The target is a putative pre-16S rRNA nuclease from Planctomycetia.

Target sequence: MSEPQQTLPSIGRLAGLDYGSARIGIAICDPSQTWISPLETYSRRNAKLDGEFFGRLVEEEALVGFVVGLPIHCDGKESQKSAEARSFGTWLTDLTGLPVVLFDERFTTSEARQLLAQHAGSGKKKRKKLDGLAAHLILSHFLDSSRQQLSQNDALDR

Starting minibinder: NKSKARIKIAIYFLKALKKGDKGFIEYLIKKIEKAVKKGNLILASLFFQLLEIAGDEYPLSKKEKNKLIKIIKRLFKEKQHDVAIEILDFLLN

A model of the two together, with the target as the first chain:
């Protein structure tokens, strides 16, 4: 049985989220989904304040969906962080009414994550920009998957 | 595939940043220009974000700034105004 495809609108701004228990790195794309920019790193507080932040983000950026990274271990083992990311994704859908895709990061190399972690101890400014890089990679990976499916459909039309 | 290539680019950048190798700045600018010319703006945005991170530690030379100005002018001509303004804002700050 094939899994249902996880899809988001192909037009409109999407936000890519690098989930963490203390911080969430955020990147956003333009409405045509062709350029990704870092937006900010959100320091988590409580459900009420977090809800106000993401609700405001949806309105201010006119978001049409979210991509949340699932930090599964390279050997496929579910982590506490991936379970938390799944719960966060459900909460975000309930809060915003927008579609949320949980995007599997199992094939992100542990080397890249270790290097990002090594730089996370530098300074607050550098750490915030590096959090945005992780969110960028999550969002760009999702968009590549969507563009590849679209390209295959176009080839079939010809 | 493309996801593996982007991860490899990020690994290369993070290693170069740790070593303090300034040569990667010109590499990033060349890659931004090439990606923009090919219309691969998602890839260009990755290289630009890496350049932004590097710019906090390594000021750009006048030659490097001039190369970015050429990219900005091309983006304006191609009606990619928001992208061009984002890169311009980086140069001004």
């Amino acid at each position: 049985m094939s899994e249902p495809q996880q899809t988001l609108p192909s037009i409109g701004r999407l936000a890519g989220l690098d989930y963490g228990s203390a911080r969430i790195g955020i990147a956003i794309c333009d409405p045509s989904q062709t350029w990704i920019s870092p937006l900010e790193t959100y320091s988590r507080r409580n459900a009420k304040l977090d809800g106000e932040f993401f609700g405001r983000l949806v309105e201010e950026e006119a978001l049409v969906g979210f991509v949340v990274g699932l930090p599964i271990h390279c050997d496929g083992k579910e982590s506490q962080k991936s379970a938390e990311a799944r719960s966060f994704g459900t909460w975000l859908t309930d809060l915003t009414g927008l579609p949320v895709v949980l995007f599997d990061e199992r094939f992100t190399t542990s080397e890249a994550r270790q290097l990002l972690a090594q730089h996370a101890g530098s300074g607050k400014k550098k750490r915030k920009k590096l959090d945005g890089l992780a969110a960028h990679l999550i969002l760009s990976h999702f968009l590549d998957s969507s563009r590849q499916q679209l390209s295959q459909n176009d080839a079939l039309d010809r | 595939n493309k996801s593996k290539a982007r991860i490899k680019i990020a690994i290369y950048f993070l290693k170069a940043l740790k070593k303090g190798d300034k040569g990667f700045i010109e590499y990033l600018i060349k890659k931004i220009e090439k990606a923009v010319k090919k219309g691969n703006l998602i890839l260009a945005s990755l290289f630009f974000q890496l350049l932004e991170i590097a710019g906090d530690e390594y000021p750009l030379s006048k030659k490097e700034k001039n190369k970015l100005i050429k990219i900005i002018k091309r983006l304006f001509k191609e009606k990619q105004h928001d992208v061009a303004i984002e890169i311009l804002d980086f140069l001004l700050n």

Nothing here is measured in a laboratory: every structure and every outcome is a computed prediction.

The first mutant has tryptophan in place of Leu41 and alanine in place of Leu46, both in the binder's third helix. Leu41 rests on the target's Thr34 and Trp35, and Leu46 on its His136 and Leu137. Predicted affinity falls sharply, and the starting design remains the template for further changes. No reliable bound arrangement emerges, so crowding by tryptophan and a cavity left by alanine are only possibilities.

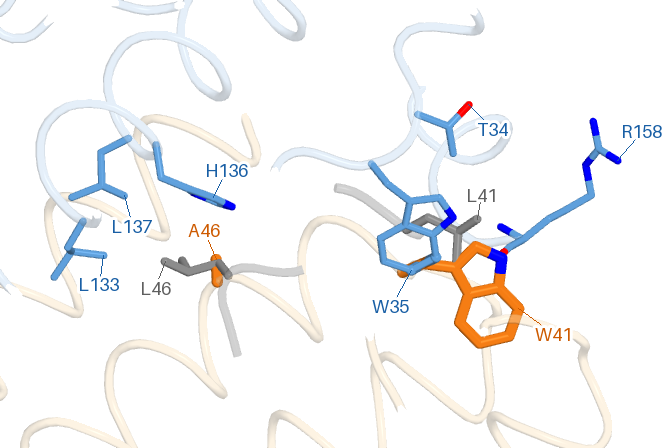
Tryptophan in place of Leu41 and alanine in place of Leu46, with old side chains gray, new ones orange, and target residues, including Thr34, Trp35, His136 and Leu137, blue. Only one of the repeated predictions is pictured each time, with dashes for its possible hydrogen bonds; the description keeps to bonds found in a majority of the models.

Glutamine in place of Lys18 alters a first-helix residue that hydrogen-bonds to the target's Gln118. This mutant ranks better and becomes the template. The hydrogen bond persists, so the contacts do not explain the gain, though a neutral amide may suit a lysine-rich stretch of the target better than another positive charge.

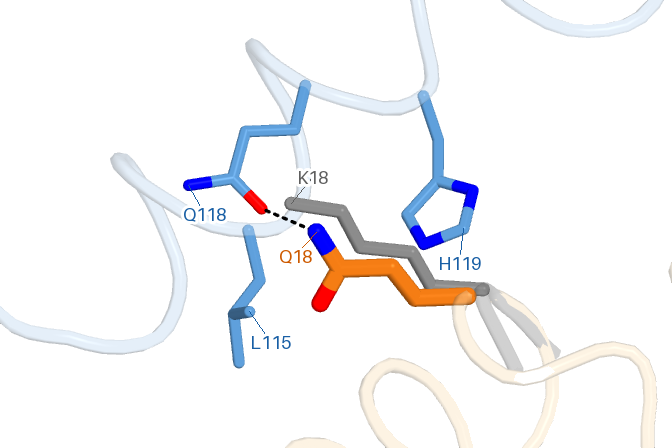
Glutamine in place of Lys18, with the target's Leu115, Gln118 and His119.

Next come isoleucine in place of Ala10 and glutamine in place of Ser45. The binder's alanine only grazes the target's Leu133 and Leu137, while the serine lies against Trp35 and Ile36 and hydrogen-bonds to the latter's backbone. The mutant is predicted to bind much more weakly and is dropped. Ile10 reaches Leu137, and Gln45 keeps the serine's contacts and adds a hydrogen bond to the target's Ser37. However, binder residues 2, 6 and 41 lose packing contacts, suggesting that extra bulk at either site shifts the binder.

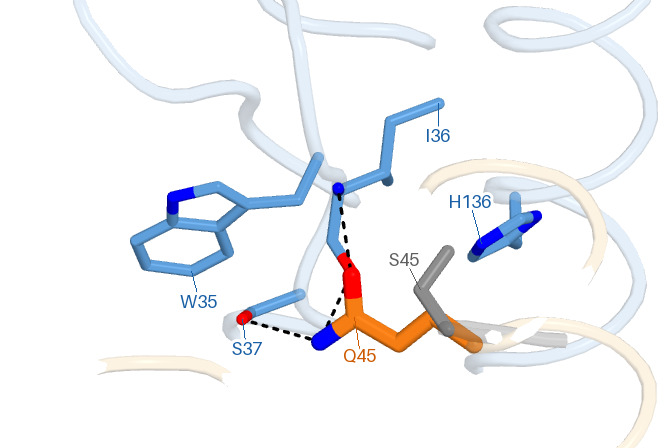
Glutamine in place of Ser45, with the target's Trp35, Ile36, Ser37 and His136.

With phenylalanine in place of Leu41, an aromatic ring replaces the side chain lying on the target's Thr34 and Trp35. The mutant ranks far below the template. Phe41 retains Thr34 but loses Trp35, perhaps because a rigid ring cannot settle against the indole as a branched leucine does.

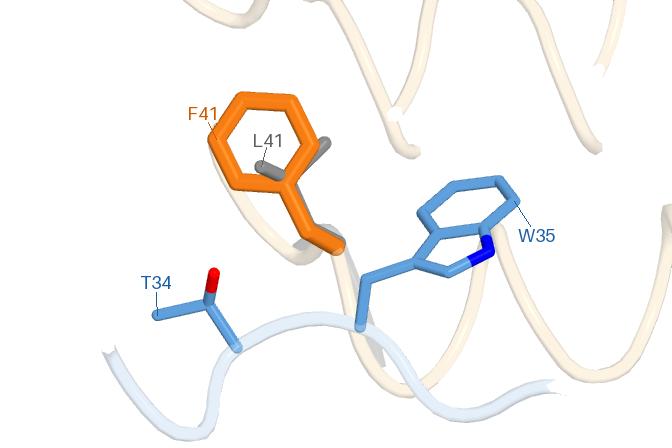
Phenylalanine in place of Leu41, with the target's Thr34 and Trp35.

Glutamine in place of Leu41 offers the same two target residues a flexible, polar partner. Predicted affinity falls, though less steeply than with phenylalanine. Again only the Thr34 contact survives, and binder residues 2, 6 and 17 also lose packing. Both substitutions suggest that leucine's value lies in its fit against Trp35.

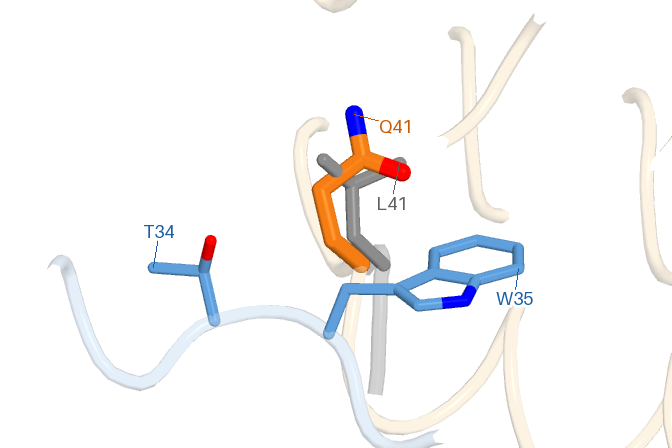
Glutamine in place of Leu41, with the target's Thr34 and Trp35.

In the first helix, proline in place of Ile7 removes a side chain that lies against the target's Phe107 and Thr108. The result ranks worse. Pro7 touches Thr108 alone, and the binder's Lys2 leaves the target's Asp144, although a hydrogen bond appears between binder Ser45 and target His136. Proline lacks a backbone amide hydrogen and may distort the helix here.

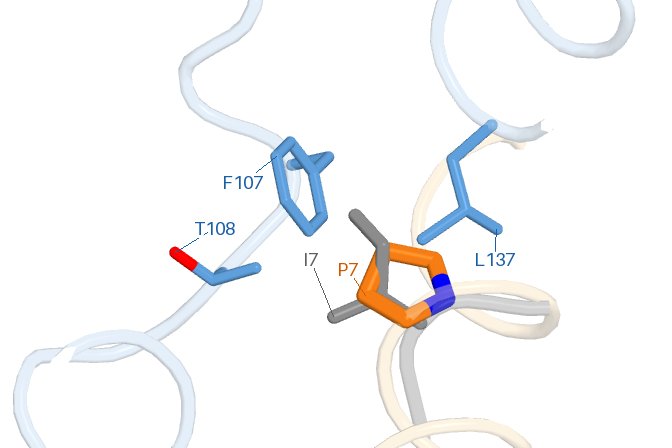
Proline in place of Ile7, with the target's Phe107, Thr108 and Leu137.

Leucine in place of Phe48 changes another third-helix neighbour of the target's Trp35. Binding is predicted to weaken, so the template stands. Leu48 still touches the tryptophan, but the binder's Lys2 and Arg6 lose packing on the target's Asp144 and Ser140. An aromatic face probably supports the indole better from this position.

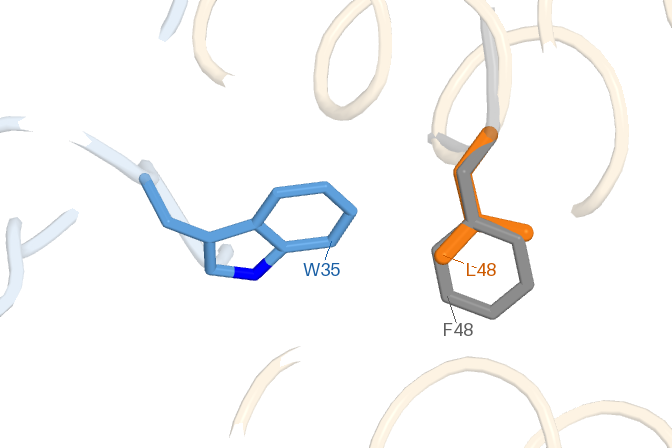
Leucine in place of Phe48, with the target's Trp35.

Another mutant combines glutamine in place of Arg6 with alanine in place of Glu57. The binder's arginine rests on the target's Ser140 and forms a salt bridge with Asp144, while the glutamate pairs with Lys126. Predicted affinity drops steeply. Gln6 hydrogen-bonds to Ser140, but Ala57 has no lasting partner, and both salt bridges are gone. Lost charge pairing is the likely cause, although the share of each change is unknown.

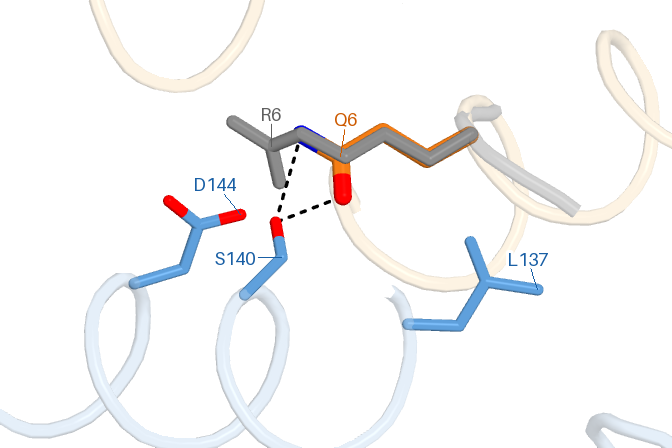
Glutamine in place of Arg6, with the target's Leu137, Ser140 and Asp144.

Proline in place of Ser3 arrives together with asparagine in place of Ala44. The old residues touch the target's His141 and Trp35, respectively. This combination ranks below the template. Both contacts remain, but the binder's Leu41 loses Trp35, and its Lys2 and Arg6 lose packing too. Asparagine may crowd the tryptophan, or proline may disturb the start of the first helix.

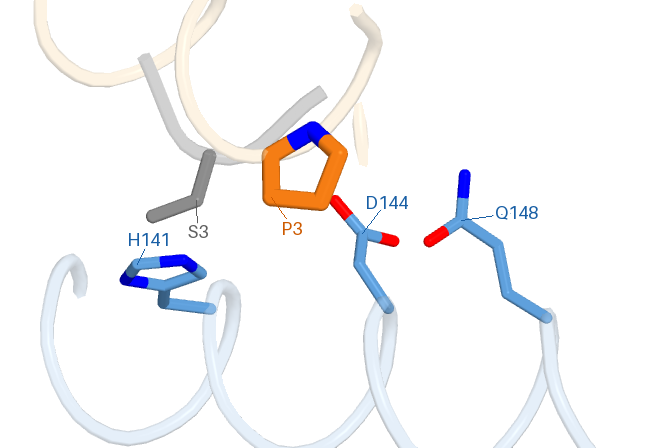
Proline in place of Ser3, with the target's His141, Asp144 and Gln148.

Isoleucine in place of Leu50 rearranges a third-helix side chain that sits against the target's Leu133. The mutant is predicted to bind more weakly. Ile50 holds no persistent contact with the target. The two residues have the same size, so shape is the likely reason: isoleucine branches nearer the backbone and carries less bulk at its tip.

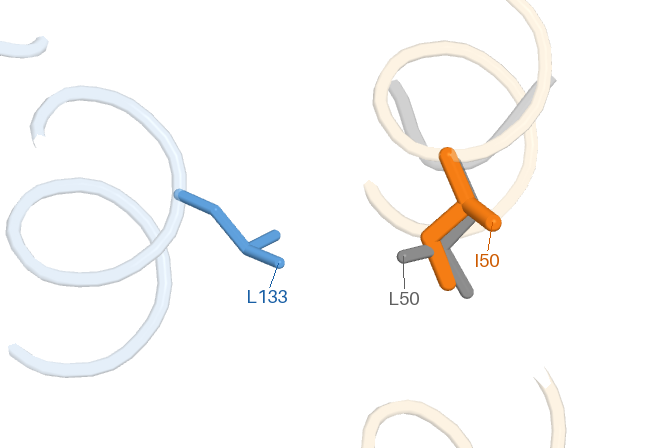
Isoleucine in place of Leu50, with the target's Leu133.

The third helix next receives histidine in place of Gln49 and glutamate in place of Asp56. The glutamine touches the target's Pro38, Leu133 and His136, hydrogen-bonding to the last, and the aspartate forms a salt bridge with Lys129. Predicted affinity rises, and both changes enter the template. His49 keeps the old contacts, adds packing on Gly132 and hydrogen-bonds to the backbone of Lys129. Glu56 preserves the salt bridge while lying along Lys125, Lys126 and Lys129. Elsewhere, binder Ser45 gains a hydrogen bond to target His136, and binder Leu14 loses one to His119. The flat polar ring and the longer acid could each improve the fit, and neither is tested alone.

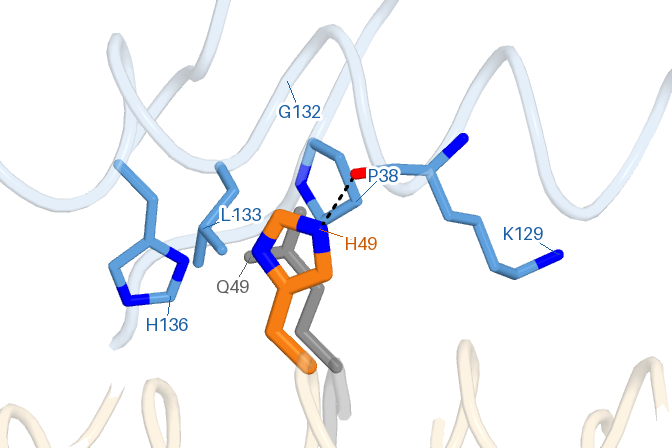
Histidine in place of Gln49, with the target's Pro38, Lys129, Gly132, Leu133 and His136.

Proline in place of Lys2, at the binder's amino terminus, replaces a residue resting on the target's Asp144. The ranking is essentially unchanged, and the template is kept. Pro2 merely brushes Asp144, suggesting that the lysine's contact contributes little. Proline is also generally easier to accommodate at the start of a helix than further in.

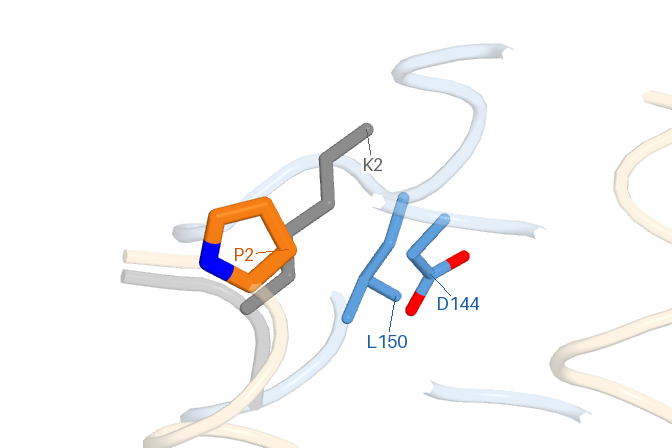
Proline in place of Lys2, with the target's Asp144 and Leu150.

Valine in place of Leu14 and aspartate in place of Glu57 shorten two binder side chains. The leucine lies on the target's Leu115 and Leu116, and the glutamate both touches Lys126 and pairs with its charge. This mutant ranks worse. Val14 exchanges the leucines for the target's His119, and Asp57 keeps the salt bridge without the packing. The binder's Lys15 also loses its bridge to the target's Glu111. Reduced reach at either position could account for the decline.

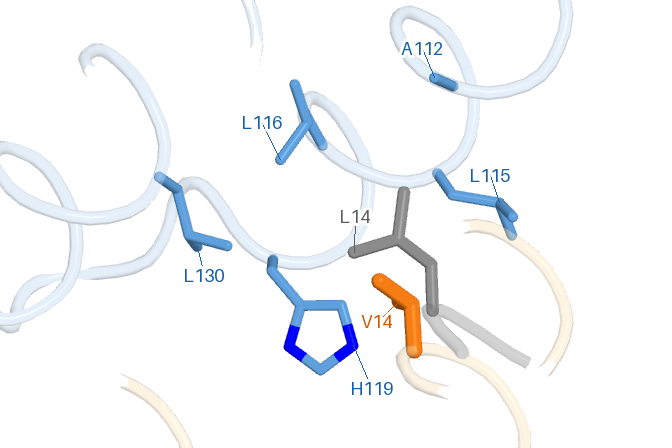
Valine in place of Leu14, with the target's Ala112, Leu115, Leu116, His119 and Leu130.

Leucine in place of Ile42 concerns a third-helix residue that contacts the target's Thr34, Ser140 and Leu143 and makes a backbone-to-backbone hydrogen bond with Thr34. The mutant is predicted to bind more tightly and is carried forward. Leu42 keeps that bond and nestles against Ile36 and Leu143, while the binder's Glu86 gains packing on Trp35. Leucine's shape seems to exchange polar neighbours for a more hydrophobic setting.

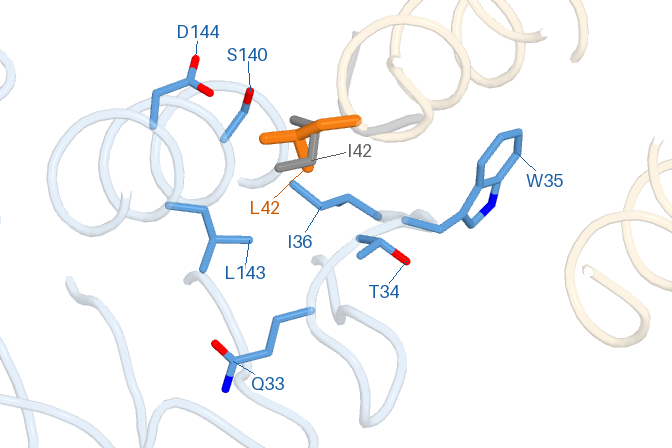
Leucine in place of Ile42, with target residues including Thr34, Ile36, Ser140 and Leu143.

Alanine in place of Lys2 trims a side chain that, in the current template, scarcely reaches the target's Asp144. Predicted affinity holds steady, and lysine stays. Ala2 is just as marginal a contact, which agrees with the proline result in suggesting a tolerant position.

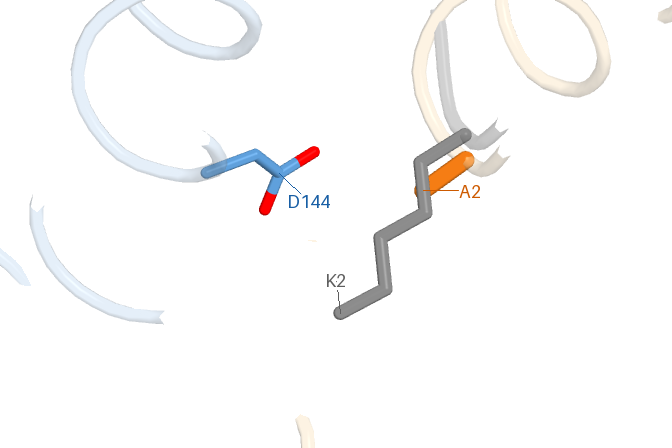
Alanine in place of Lys2, with the target's Asp144.

Alanine in place of Leu42 cuts back the side chain lying against the target's Ile36 and Leu143. The ranking becomes much worse. The backbone hydrogen bond to Thr34 survives, but both hydrophobic contacts vanish. The position apparently needs enough nonpolar volume to fill this space, which isoleucine supplies and leucine fits better.

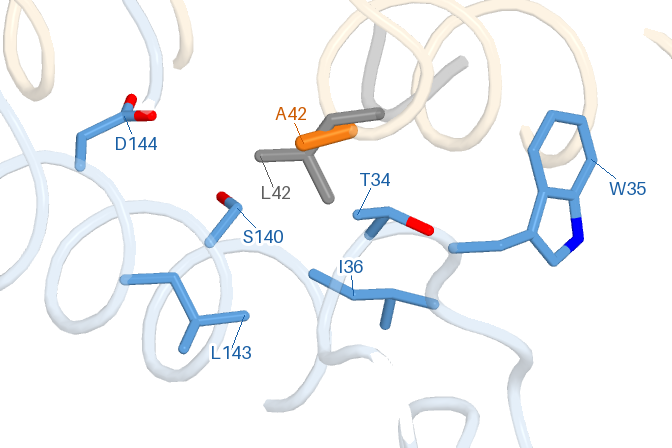
Alanine in place of Leu42, with target residues including Thr34, Ile36, Ser140 and Leu143.

Valine in place of Ile7 shortens a binder residue that now touches the target's Thr108 and His141. The mutant ranks level with the template and is not adopted. Val7 only skims Phe107, Thr108 and Leu137. Close packing here thus seems dispensable, and the earlier cost of proline more probably reflects its effect on the backbone.

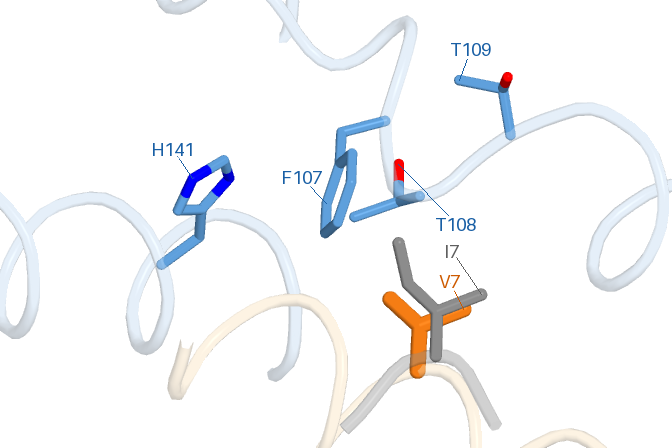
Valine in place of Ile7, with the target's Phe107, Thr108, Thr109 and His141.

Leucine in place of Ala10 is paired with glutamine in place of Leu41. The alanine hardly meets the target's Leu133 and Leu137, whereas Leu41 lies on Thr34 and Trp35. Weaker binding is predicted, and neither change is kept. Leu10 reaches the target's Ala112, but Gln41 again loses Trp35, and the binder's Glu86 no longer packs on it. Glutamine alone ranked worse on an earlier template, so it may explain the result, leaving the effect of Leu10 unresolved.

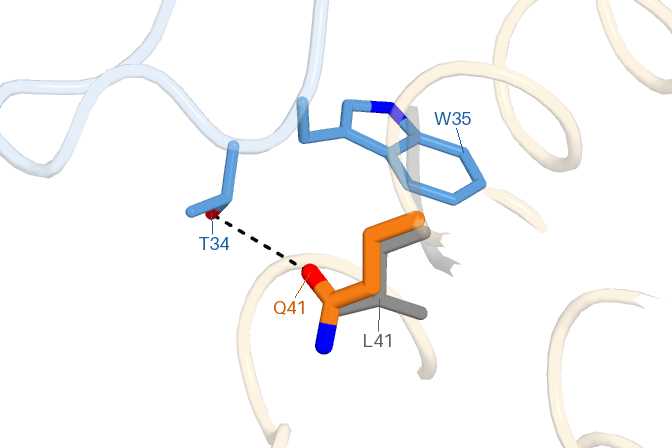
Glutamine in place of Leu41, with the target's Thr34 and Trp35.

The best design carries Gln18, Leu42, His49 and Glu56. It ranks far better than the starting design, and its interface is predicted with confidence.

Final sequence: NKSKARIKIAIYFLKALQKGDKGFIEYLIKKIEKAVKKGNLLLASLFFHLLEIAGEEYPLSKKEKNKLIKIIKRLFKEKQHDVAIEILDFLLN

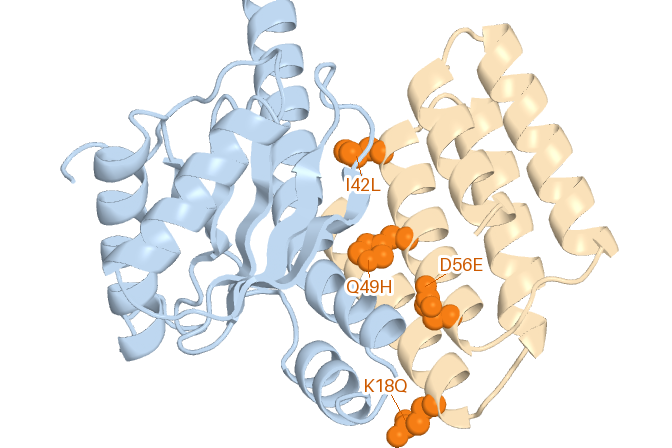
The whole final complex, with the target pale blue, the binder pale orange and the side chains that differ from the start as orange spheres.

For this target, the predictions favor a third helix with closely fitted hydrophobic side chains: leucine at 41 and phenylalanine at 48 against the target's Trp35, leucine at 42 against Ile36 and Leu143, and leucine at 50 against Leu133. In the first helix, neutral glutamine is preferred to lysine at 18, beside the target's Gln118, while position 2 tolerates proline or alanine and position 7 accepts valine.

Paired changes give less certain support to histidine at 49 beside the target's His136, glutamates at 56 and 57 along its lysines, arginine at 6 opposite Asp144, and leucines at 14 and 46 on its hydrophobic helical surfaces. They also suggest keeping positions 10, 44 and 45 small. The predictions argue most directly against an aromatic or polar residue at 41, alanine at 42, leucine at 48, isoleucine at 50 and proline at 7.